Client: My target is serine acetyltransferase from Geobacteraceae: MKTPCNQYLKFDLYRYFYPNDAVNSISSLGKVKKIFLTQGIWALIVYRAGSWCVRNKKQFGPLVKVLLPLITIWQKLVEMTTGIEIPFTAKIGRGLYIGHFGQIILSPMAVLGECCNISQGVTIGQAGRGDQQFVPVIGDRVYIGPGAKLFGKIVVGNDVAIGANAVVTRDLPNNAVAVGIPAKIINFGSSRDFVNFNKNKM

My starting nanobody, numbered sequentially along the chain, is: EVQLVESGGGLVQAGGSLRLSCVASGIISDDQALAWYRQPPGNERDWVATIIKDETSYADSVKGRFTVSRDNAKNTLYLQMNSLEPEDTATYYCWDWDNDIWGQGTLVTVSS

This is the structural model for those sequences.
């Protein structure tokens, strides 16, 4: 199902407001407090604003020309204070959850599906030299554990769980659990125990 | 140096079945992840199925119709393809995930 562009941030915030099936409501003050105190949300707000500007340059050119420099300054402040670098050109589906903050680095070419989890120390980057420089394409509901490194021309399937500090350089099929350096597939237990949210809200 | 050789491809009518084999020149262990991929004409390779030990995972497009299995005594990976559709037409490759070794592929054509 295609999510309207103005609703991507809404579903990102829902990952924080409704973290499991037991949480069905949150007060307006609770929402404001969560946004103010959660560095991952700061990074998501700036990323979604900047990404909208990049995607809408042609239709809203004069407005974007004024806004994009301001949003870029804002992005740099967020990067400096949180250690979260998500370029405006990264293609990230709705409902991204950023656990903690610090040393989170995504390539400008990164592709992530819906309802993914990333955390402190995660790098999604290109690998290789010369004409073999590619970045991962990551599916839906993927759990990327703290410190995990994903490099190269790889496809990560849906519902994959990647262990802490794992180095992934090869394709991971749907439901795989992968750990280690280099990462090895250890089973097909999926990400279901790690990627949590109230399914009725999404 | 391990080599993988696929066989069993051919022409089959929609609704039919085929069984693909992938024979390894070396010993296959349960700890190795072995996979089937397919490349439709003019398209990129798509993941089909993966097996490690007794656990399997399938692409949504083939789930319920395809079954991956292996016989370690024969160093062979199998793909049983049932209820074939024209969209299944592709060159099918086996892949030794752990060693990053690909077979040469076997062509499957499903006519309507």
């Amino acid at each position: 199902m295609k999510t309207p562009c103005n609703q991507y941030l809404k579903f990102d915030l829902y990952r924080y407001f409704y973290p499991n099936d037991a949480v069905n409501s949150i007060s307006s003050l609770g929402k404001v407090k969560k946004i103010f105190l959660t560095q991952g949300i700061w990074a998501l707000i700036v990323y979604r604003a900047g990404s909208w500007c990049v995607r809408n340059k042609k239709q809203f050119g004069p407005l974007v020309k004024v806004l994009l420099p301001l949003i870029t300054i804002w992005q740099k402040l967020v990067e400096m204070t949180t250690g979260i670098e998500i370029p405006f050109t990264a293609k990230i589906g709705r409902g991204l959850y950023i656990g903690h903050f610090g040393q989170i680095i995504l390539s400008p070419m990164a592709v992530l599906g819906e309802c993914c989890n990333i955390s402190q120390g995660v790098t999604i980057g290109q690998a290789g030299r010369g004409d073999q420089q590619f970045v991962p394409v990551i599916g839906d509901r993927v759990y990327i554990g703290p410190g995990a490194k994903l490099f190269g021309k790889i496809v990560v399937g849906n519902d994959v769980a990647i262990g802490a500090n794992a180095v992934v350089t090869r394709d991971l099929p749907n439901n795989a659990v992968a750990v280690g350096i280099p990462a090895k597939i250890i089973n097909f237990g999926s990400s279901r125990d790690f990627v949590n949210f109230n399914k009725n809200k999404m | 140096e391990v080599q993988l050789v696929e066989s069993g491809g051919g022409l089959v009518q929609a609704g039919g079945s085929l069984r693909l084999s992938c024979v390894a020149s070396g010993i296959i262990s349960d700890d190795q992840a072995l996979a089937w991929y397919r490349q439709p004409p003019g398209n990129e390779r798509d993941w089909v199925a993966t097996i490690i030990k007794d656990e399997t995972s399938y692409a949504d497009s083939v789930k319920g119709r395809f079954t991956v299995s292996r016989d370690n005594a024969k160093n062979t990976l199998y793909l049983q393809m049932n209820s074939l559709e024209p969209e299944d037409t592709a060159t099918y490759y086996c892949w030794d995930w752990d060693n990053d070794i690909w077979g040469q592929g076997t062509l499957v054509t499903v006519s309507s």

Consultant: Every structure here, and every gain, loss or lack of change, is an estimate from computation rather than a measurement.

Client: The first step is A33K, in the binder's CDR1. What does it do?

Consultant: A33 only grazes the target's I185. With lysine, the design is predicted to bind far worse, and no reliable binding pose emerges. A long, charged side chain probably fits poorly against that hydrophobic residue.

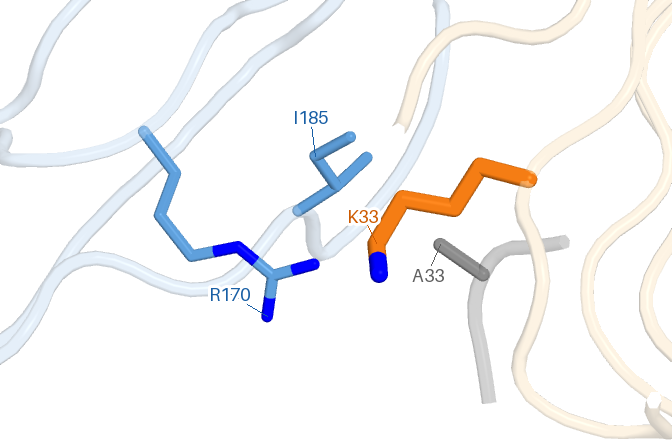
The A33K swap near target R170 and I185, with the old side chain gray, the new one orange and target residues blue, as in all close-ups. Dashes in these pictures mark polar contacts in a single prediction; the text follows the consensus of the predictions, so the two can differ.

Client: What about S57V, in CDR2?

Consultant: S57 hydrogen-bonds to the backbone of target N174 and rests against target F188. The predicted effect is strongly negative, leaving the binder's placement uncertain. Valine has no hydroxyl for that bond, and its branch may crowd the site.

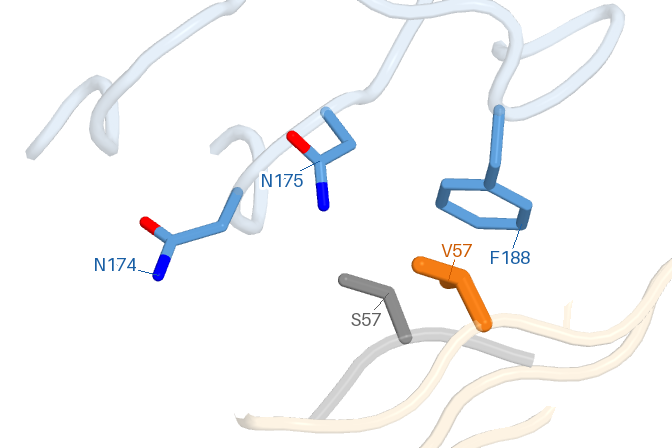
S57V beside target N174, N175 and F188.

Client: And I52V together with E55R, both in CDR2?

Consultant: I52 lies against target I185 and F188, while E55 touches target N187 and F188 and hydrogen-bonds to the latter's backbone. This pair is predicted to bind much worse, with no dependable pose. Valine offers less hydrophobic surface and arginine replaces an acceptor with a bulky donor, so either could be responsible.

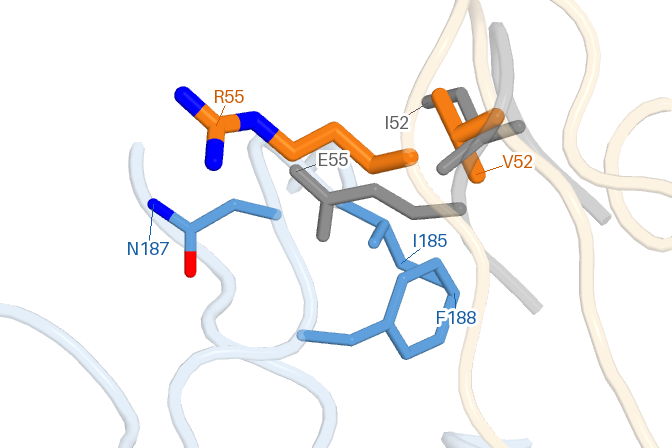
I52V and E55R with target I185, N187 and F188.

Client: Suppose we combine S57Y with D98E in CDR3.

Consultant: S57 has its bond to target N174 and its contact with F188. D98 forms a salt bridge with target K184, and its backbone hydrogen-bonds to target R170. The predicted effect is large and negative, and the complex cannot be modelled with confidence. Tyrosine may be too big for serine's place, though the longer acid could also contribute.

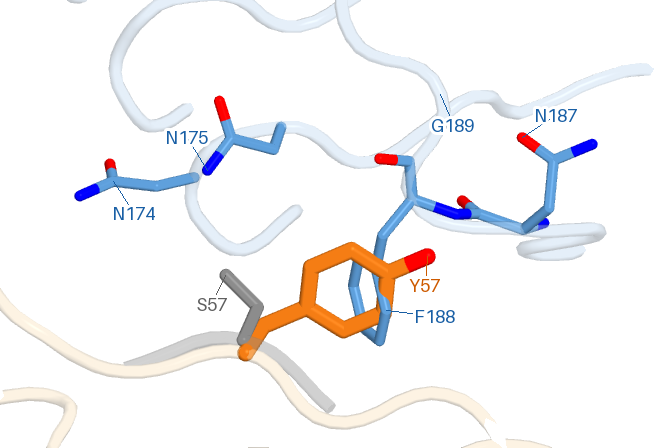
S57Y laid onto the earlier design's pose, near target N174, N175, N187, F188 and G189.

Client: How does W97H fare, in CDR3?

Consultant: W97 leans on target R170, K184 and I185. It hydrogen-bonds to the backbone of target D171, and through its own backbone to R170. Histidine is predicted to bind far better, so this becomes the current lead.

H97 keeps those bonds and the packing with R170 and I185, but leaves K184. Binder D98 now nestles against K184 and A33 against I185, while E55 loses its packing with target F188. The smaller ring probably preserves the bonding while letting its neighbors settle closer.

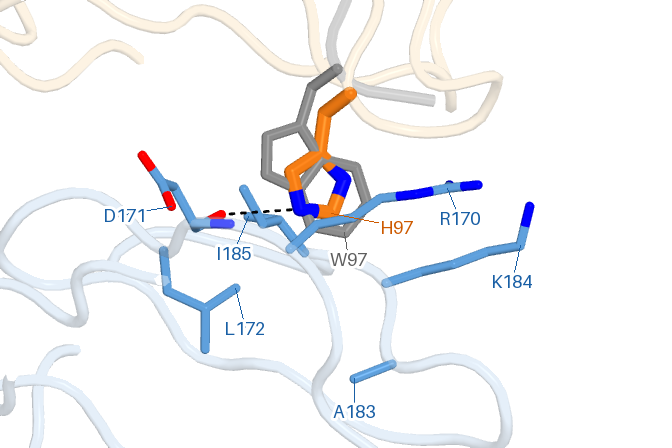
W97H among target R170, D171, L172, A183, K184 and I185.

Client: From that lead, what of T56L in CDR2 with D100E in CDR3?

Consultant: T56 just brushes target F188, and D100 sits against target R170. Together the swaps are predicted to bind much worse, and no trustworthy pose remains. Both add bulk, but such modest original contacts do little to explain the drop.

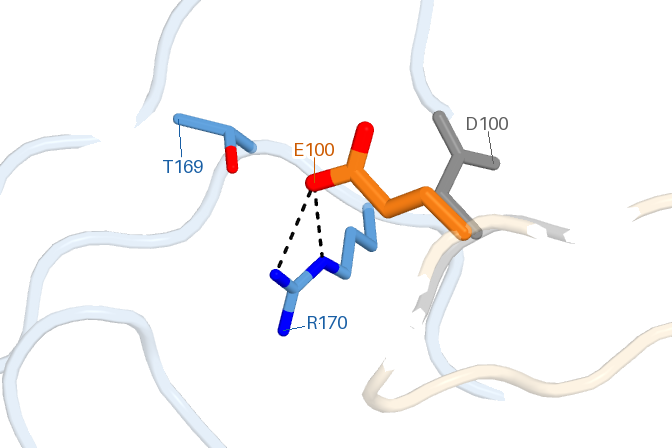
D100E near target T169 and R170.

Client: What happens with H97Q?

Consultant: H97 touches target R170 and I185 and hydrogen-bonds with R170 and D171. Here the predicted effect is sharply negative. Glutamine shifts toward target K184 and I185, bonding to the I185 backbone instead. Binder D100 gains a salt bridge with R170, but A33 leaves I185, and in the framework Y37 loses its bond to target D171 and W47 its contact with target N174. A flexible amide apparently cannot hold the arrangement that the ring does.

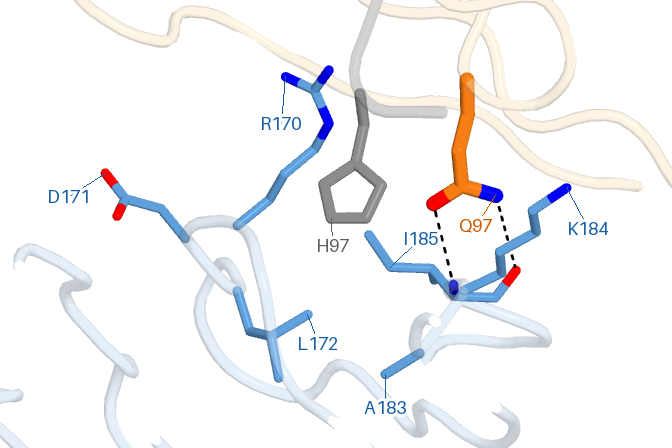
H97Q with target R170, D171, L172, A183, K184 and I185.

Client: And T50I, in CDR2?

Consultant: T50 is tucked against target P173 and F188. The isoleucine version is predicted to bind far worse. It keeps both partners, but binder I52 loses touch with target I185. The extra bulk may displace that neighbor, even though the surroundings are hydrophobic.

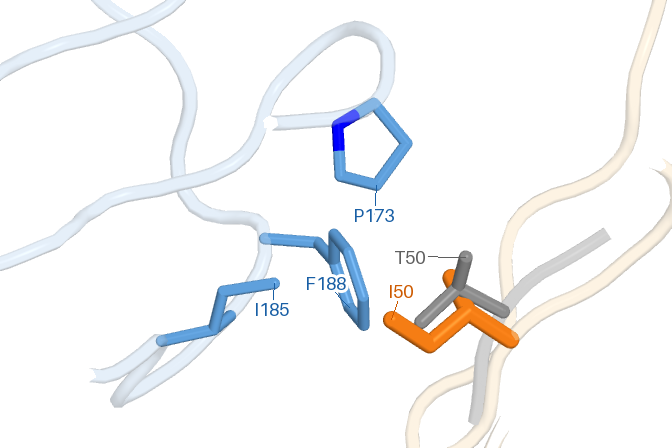
T50I beside target P173, I185 and F188.

Client: Next, Q32N in CDR1 with N99D in CDR3.

Consultant: Q32 has no lasting contact with the target, and N99 only skims target R170. The pair is predicted to bind better, and both swaps join the current lead. N32 lightly touches target K184, while D99 still skims R170. Added negative charge near these basic residues may help, but the contacts are faint and neither swap can be credited alone.

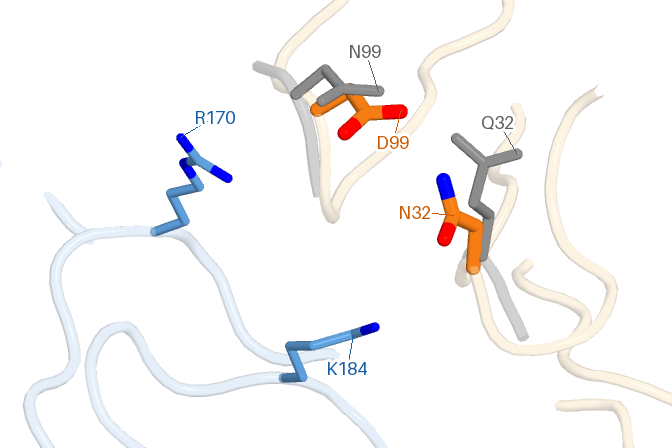
Q32N and N99D with target R170 and K184.

Client: What about T56F with D98Q?

Consultant: T56 is at the fringe of target F188. D98 touches and salt-bridges target K184, with a backbone bond to target R170. The predicted effect is negative. F56 still only grazes F188, and Q98 retains the packing and backbone bond but cannot form the salt bridge. Losing that charge pair is a plausible cause, although the phenylalanine may share the blame.

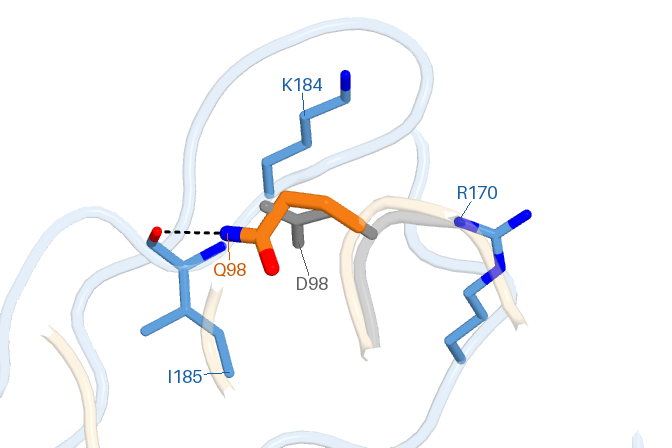
D98Q near target R170, K184 and I185.

Client: How about I52T?

Consultant: In the current lead, I52 rests on target I186 and F188. With threonine, the binder is predicted to bind worse. T52 reaches only F188, binder T50 comes away from target P173, and S57 loses its bond to target N174. A shorter, more polar residue seems to give CDR2 too little support on this hydrophobic patch.

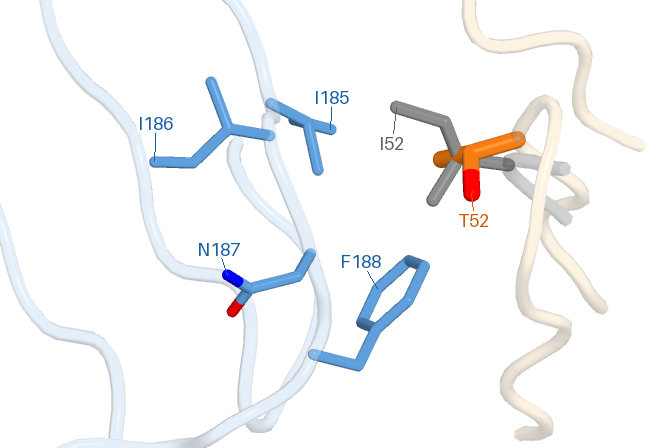
I52T with target I185, I186, N187 and F188.

Client: And D100I?

Consultant: D100 lies alongside target R170. This swap has a strongly negative predicted effect and yields no convincing pose. A short acid probably suits the arginine's surroundings better than a branched hydrocarbon, even without a formal salt bridge.

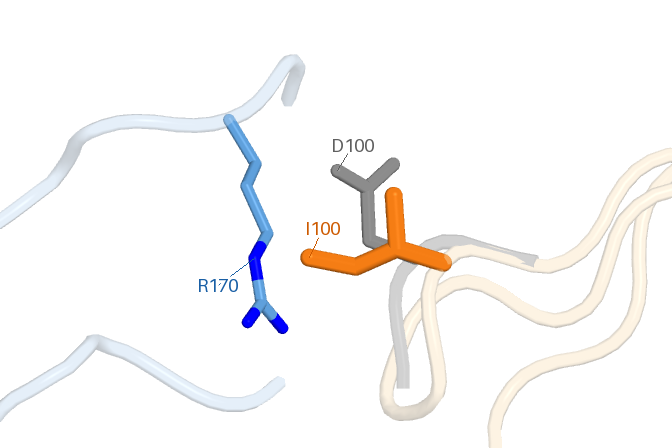
D100I beside target R170.

Client: What does S57H do?

Consultant: S57 still links to the target's N174 backbone and touches F188. Histidine is predicted to bind much worse. It keeps the F188 contact but not the hydrogen bond, while binder T50 loses target P173 and D98 loses its salt bridge to target K184. Considering valine too, the site seems to need a residue that is both small and able to hydrogen-bond.

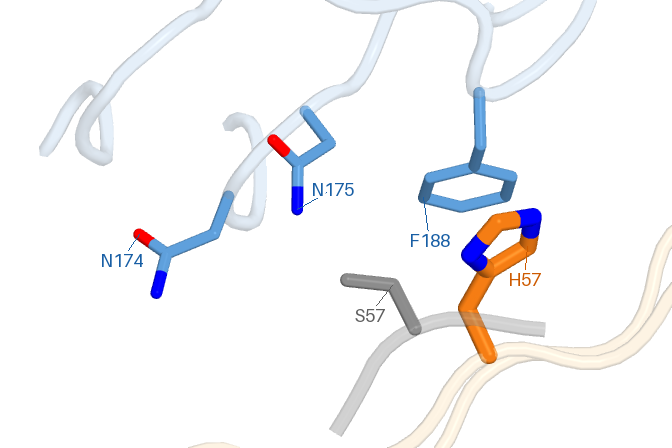
S57H near target N174, N175 and F188.

Client: Take H97N together with D100E.

Consultant: H97 bonds to target R170 and D171 and touches R170 and I185, and D100 also adjoins R170. The predicted effect is heavily negative. N97 makes only glancing contact with those residues, and binder W95 loses its packing against R170. E100 adds a salt bridge to R170, which is not enough. Given the glutamine result, losing the ring is a likely cause, though this step does not isolate it.

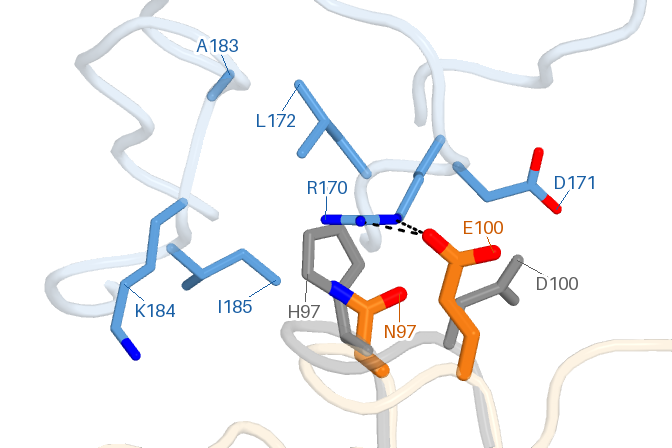
H97N and D100E among target R170, D171, L172, A183, K184 and I185.

Client: What about I52L?

Consultant: I52 contacts target I186 and F188. Leucine is predicted to bind better and is carried into the current lead. L52 trades F188 for I185 while keeping I186, and the backbone of binder D31 gains a hydrogen bond to target K184. Leucine keeps the hydrophobic bulk that threonine lacks but branches farther out, which may fit this target strand more closely.

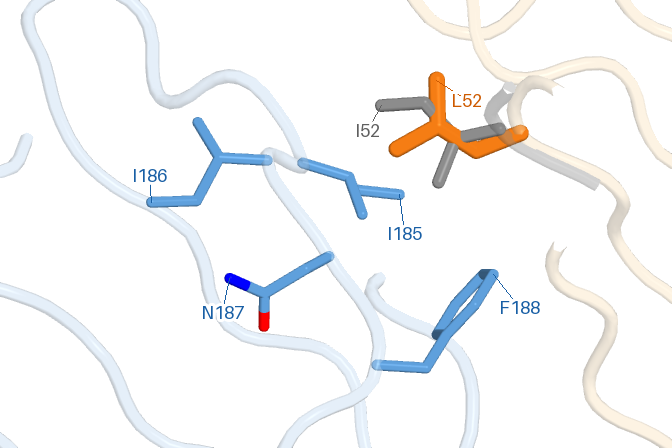
I52L with target I185, I186, N187 and F188.

Client: And E55M with D99G?

Consultant: E55 lies against target N187 and F188 and bonds to the F188 backbone, while D99 is just within reach of target R170. This design is predicted to bind far worse. M55 keeps the packing without the bond, and G99 stays marginal. Binder D31 also loses its bond to target K184, and framework E44 its salt bridge to target K153. The missing acceptor, reduced negative charge or a floppier CDR3 could each matter.

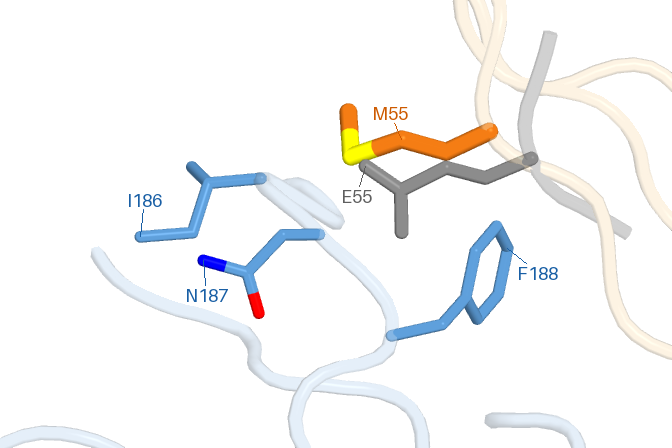
E55M beside target I186, N187 and F188.

Client: How do D31Y, in CDR1, and S57I fare together?

Consultant: D31 bonds through its backbone to target K184, and S57 bonds to target N174 and touches F188. The pair has a large negative predicted effect. Both bonds disappear: Y31 merely brushes target K184 and I185, and I57 sits against target N175 and F188. This fits the other replacements of serine, but the tyrosine's share is unknown.

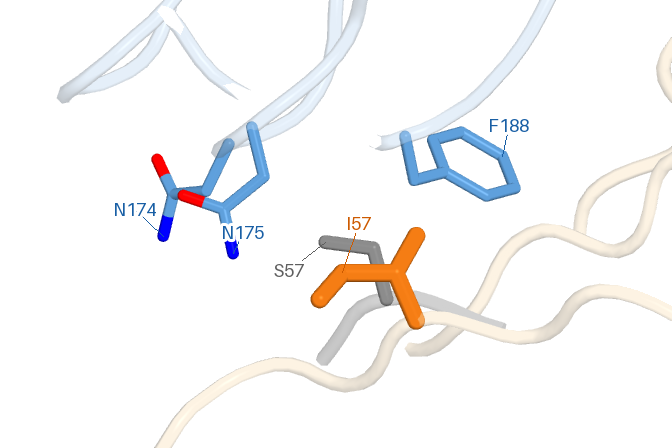
S57I near target N174, N175 and F188.

Client: What about D54T, in CDR2?

Consultant: D54 makes no consistent contact with the target. The predicted effect is roughly neutral, so the current lead stays. T54 does not engage the target either, which probably explains the indifference.

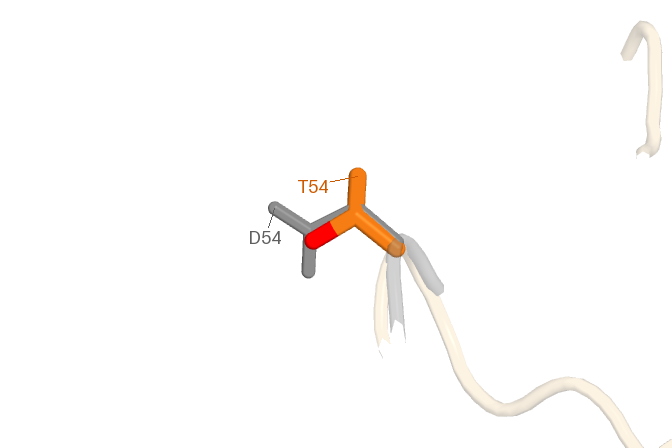
D54T, with no target residue close enough to be drawn.

Client: Which design comes out best overall?

Consultant: The one carrying Q32N, I52L, W97H and N99D, which has a confidently modelled interface and is predicted to bind far better than the start. Its sequence is: EVQLVESGGGLVQAGGSLRLSCVASGIISDDNALAWYRQPPGNERDWVATILKDETSYADSVKGRFTVSRDNAKNTLYLQMNSLEPEDTATYYCWDHDDDIWGQGTLVTVSS

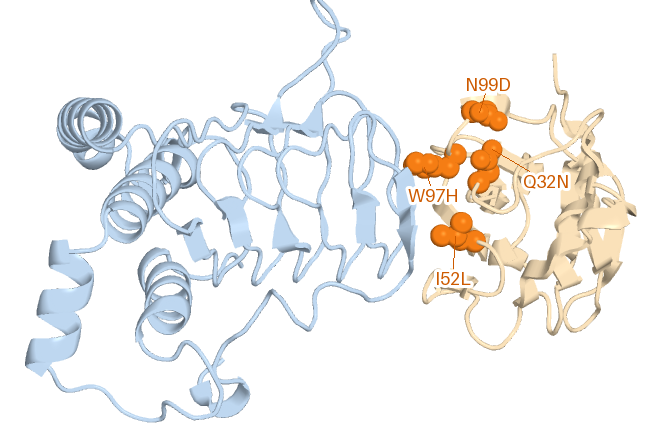
The whole final complex, with the target pale blue, the binder pale orange and the side chains that differ from the start as orange spheres.

Client: So what does this target want from a binder?

Consultant: The predictions favor close shape fit along the target's R170 to N174 loop and its K184 to F188 stretch. At binder position 97 they prefer histidine, a compact ring that bonds to the target's D171 backbone, over tryptophan or an amide. At 52 they prefer leucine, covering target I185 and I186. Small residues suit the spots nearby: alanine at 33, threonine at 50 and especially serine at 57, with its bond to target N174.

Acids appear to suit the target's basic residues, with binder D98 pairing with K184, E44 with K153, and D100 lying beside R170. Binder E55 supplies a bond to the target's F188 backbone, and N32 with D99 is favored as a pair. Binder Y37, W47 and W95 complete the interface around the target's loop, though no swap tests them.

The predictions argue against enlarging binder positions 33, 50 or 57, putting a short polar residue at 52, or making 100 hydrophobic. They also caution against removing the acids at 55 and 98, although that evidence comes from paired swaps. A new salt bridge is not expected to make up for losing the fit and hydrogen bonds at position 97.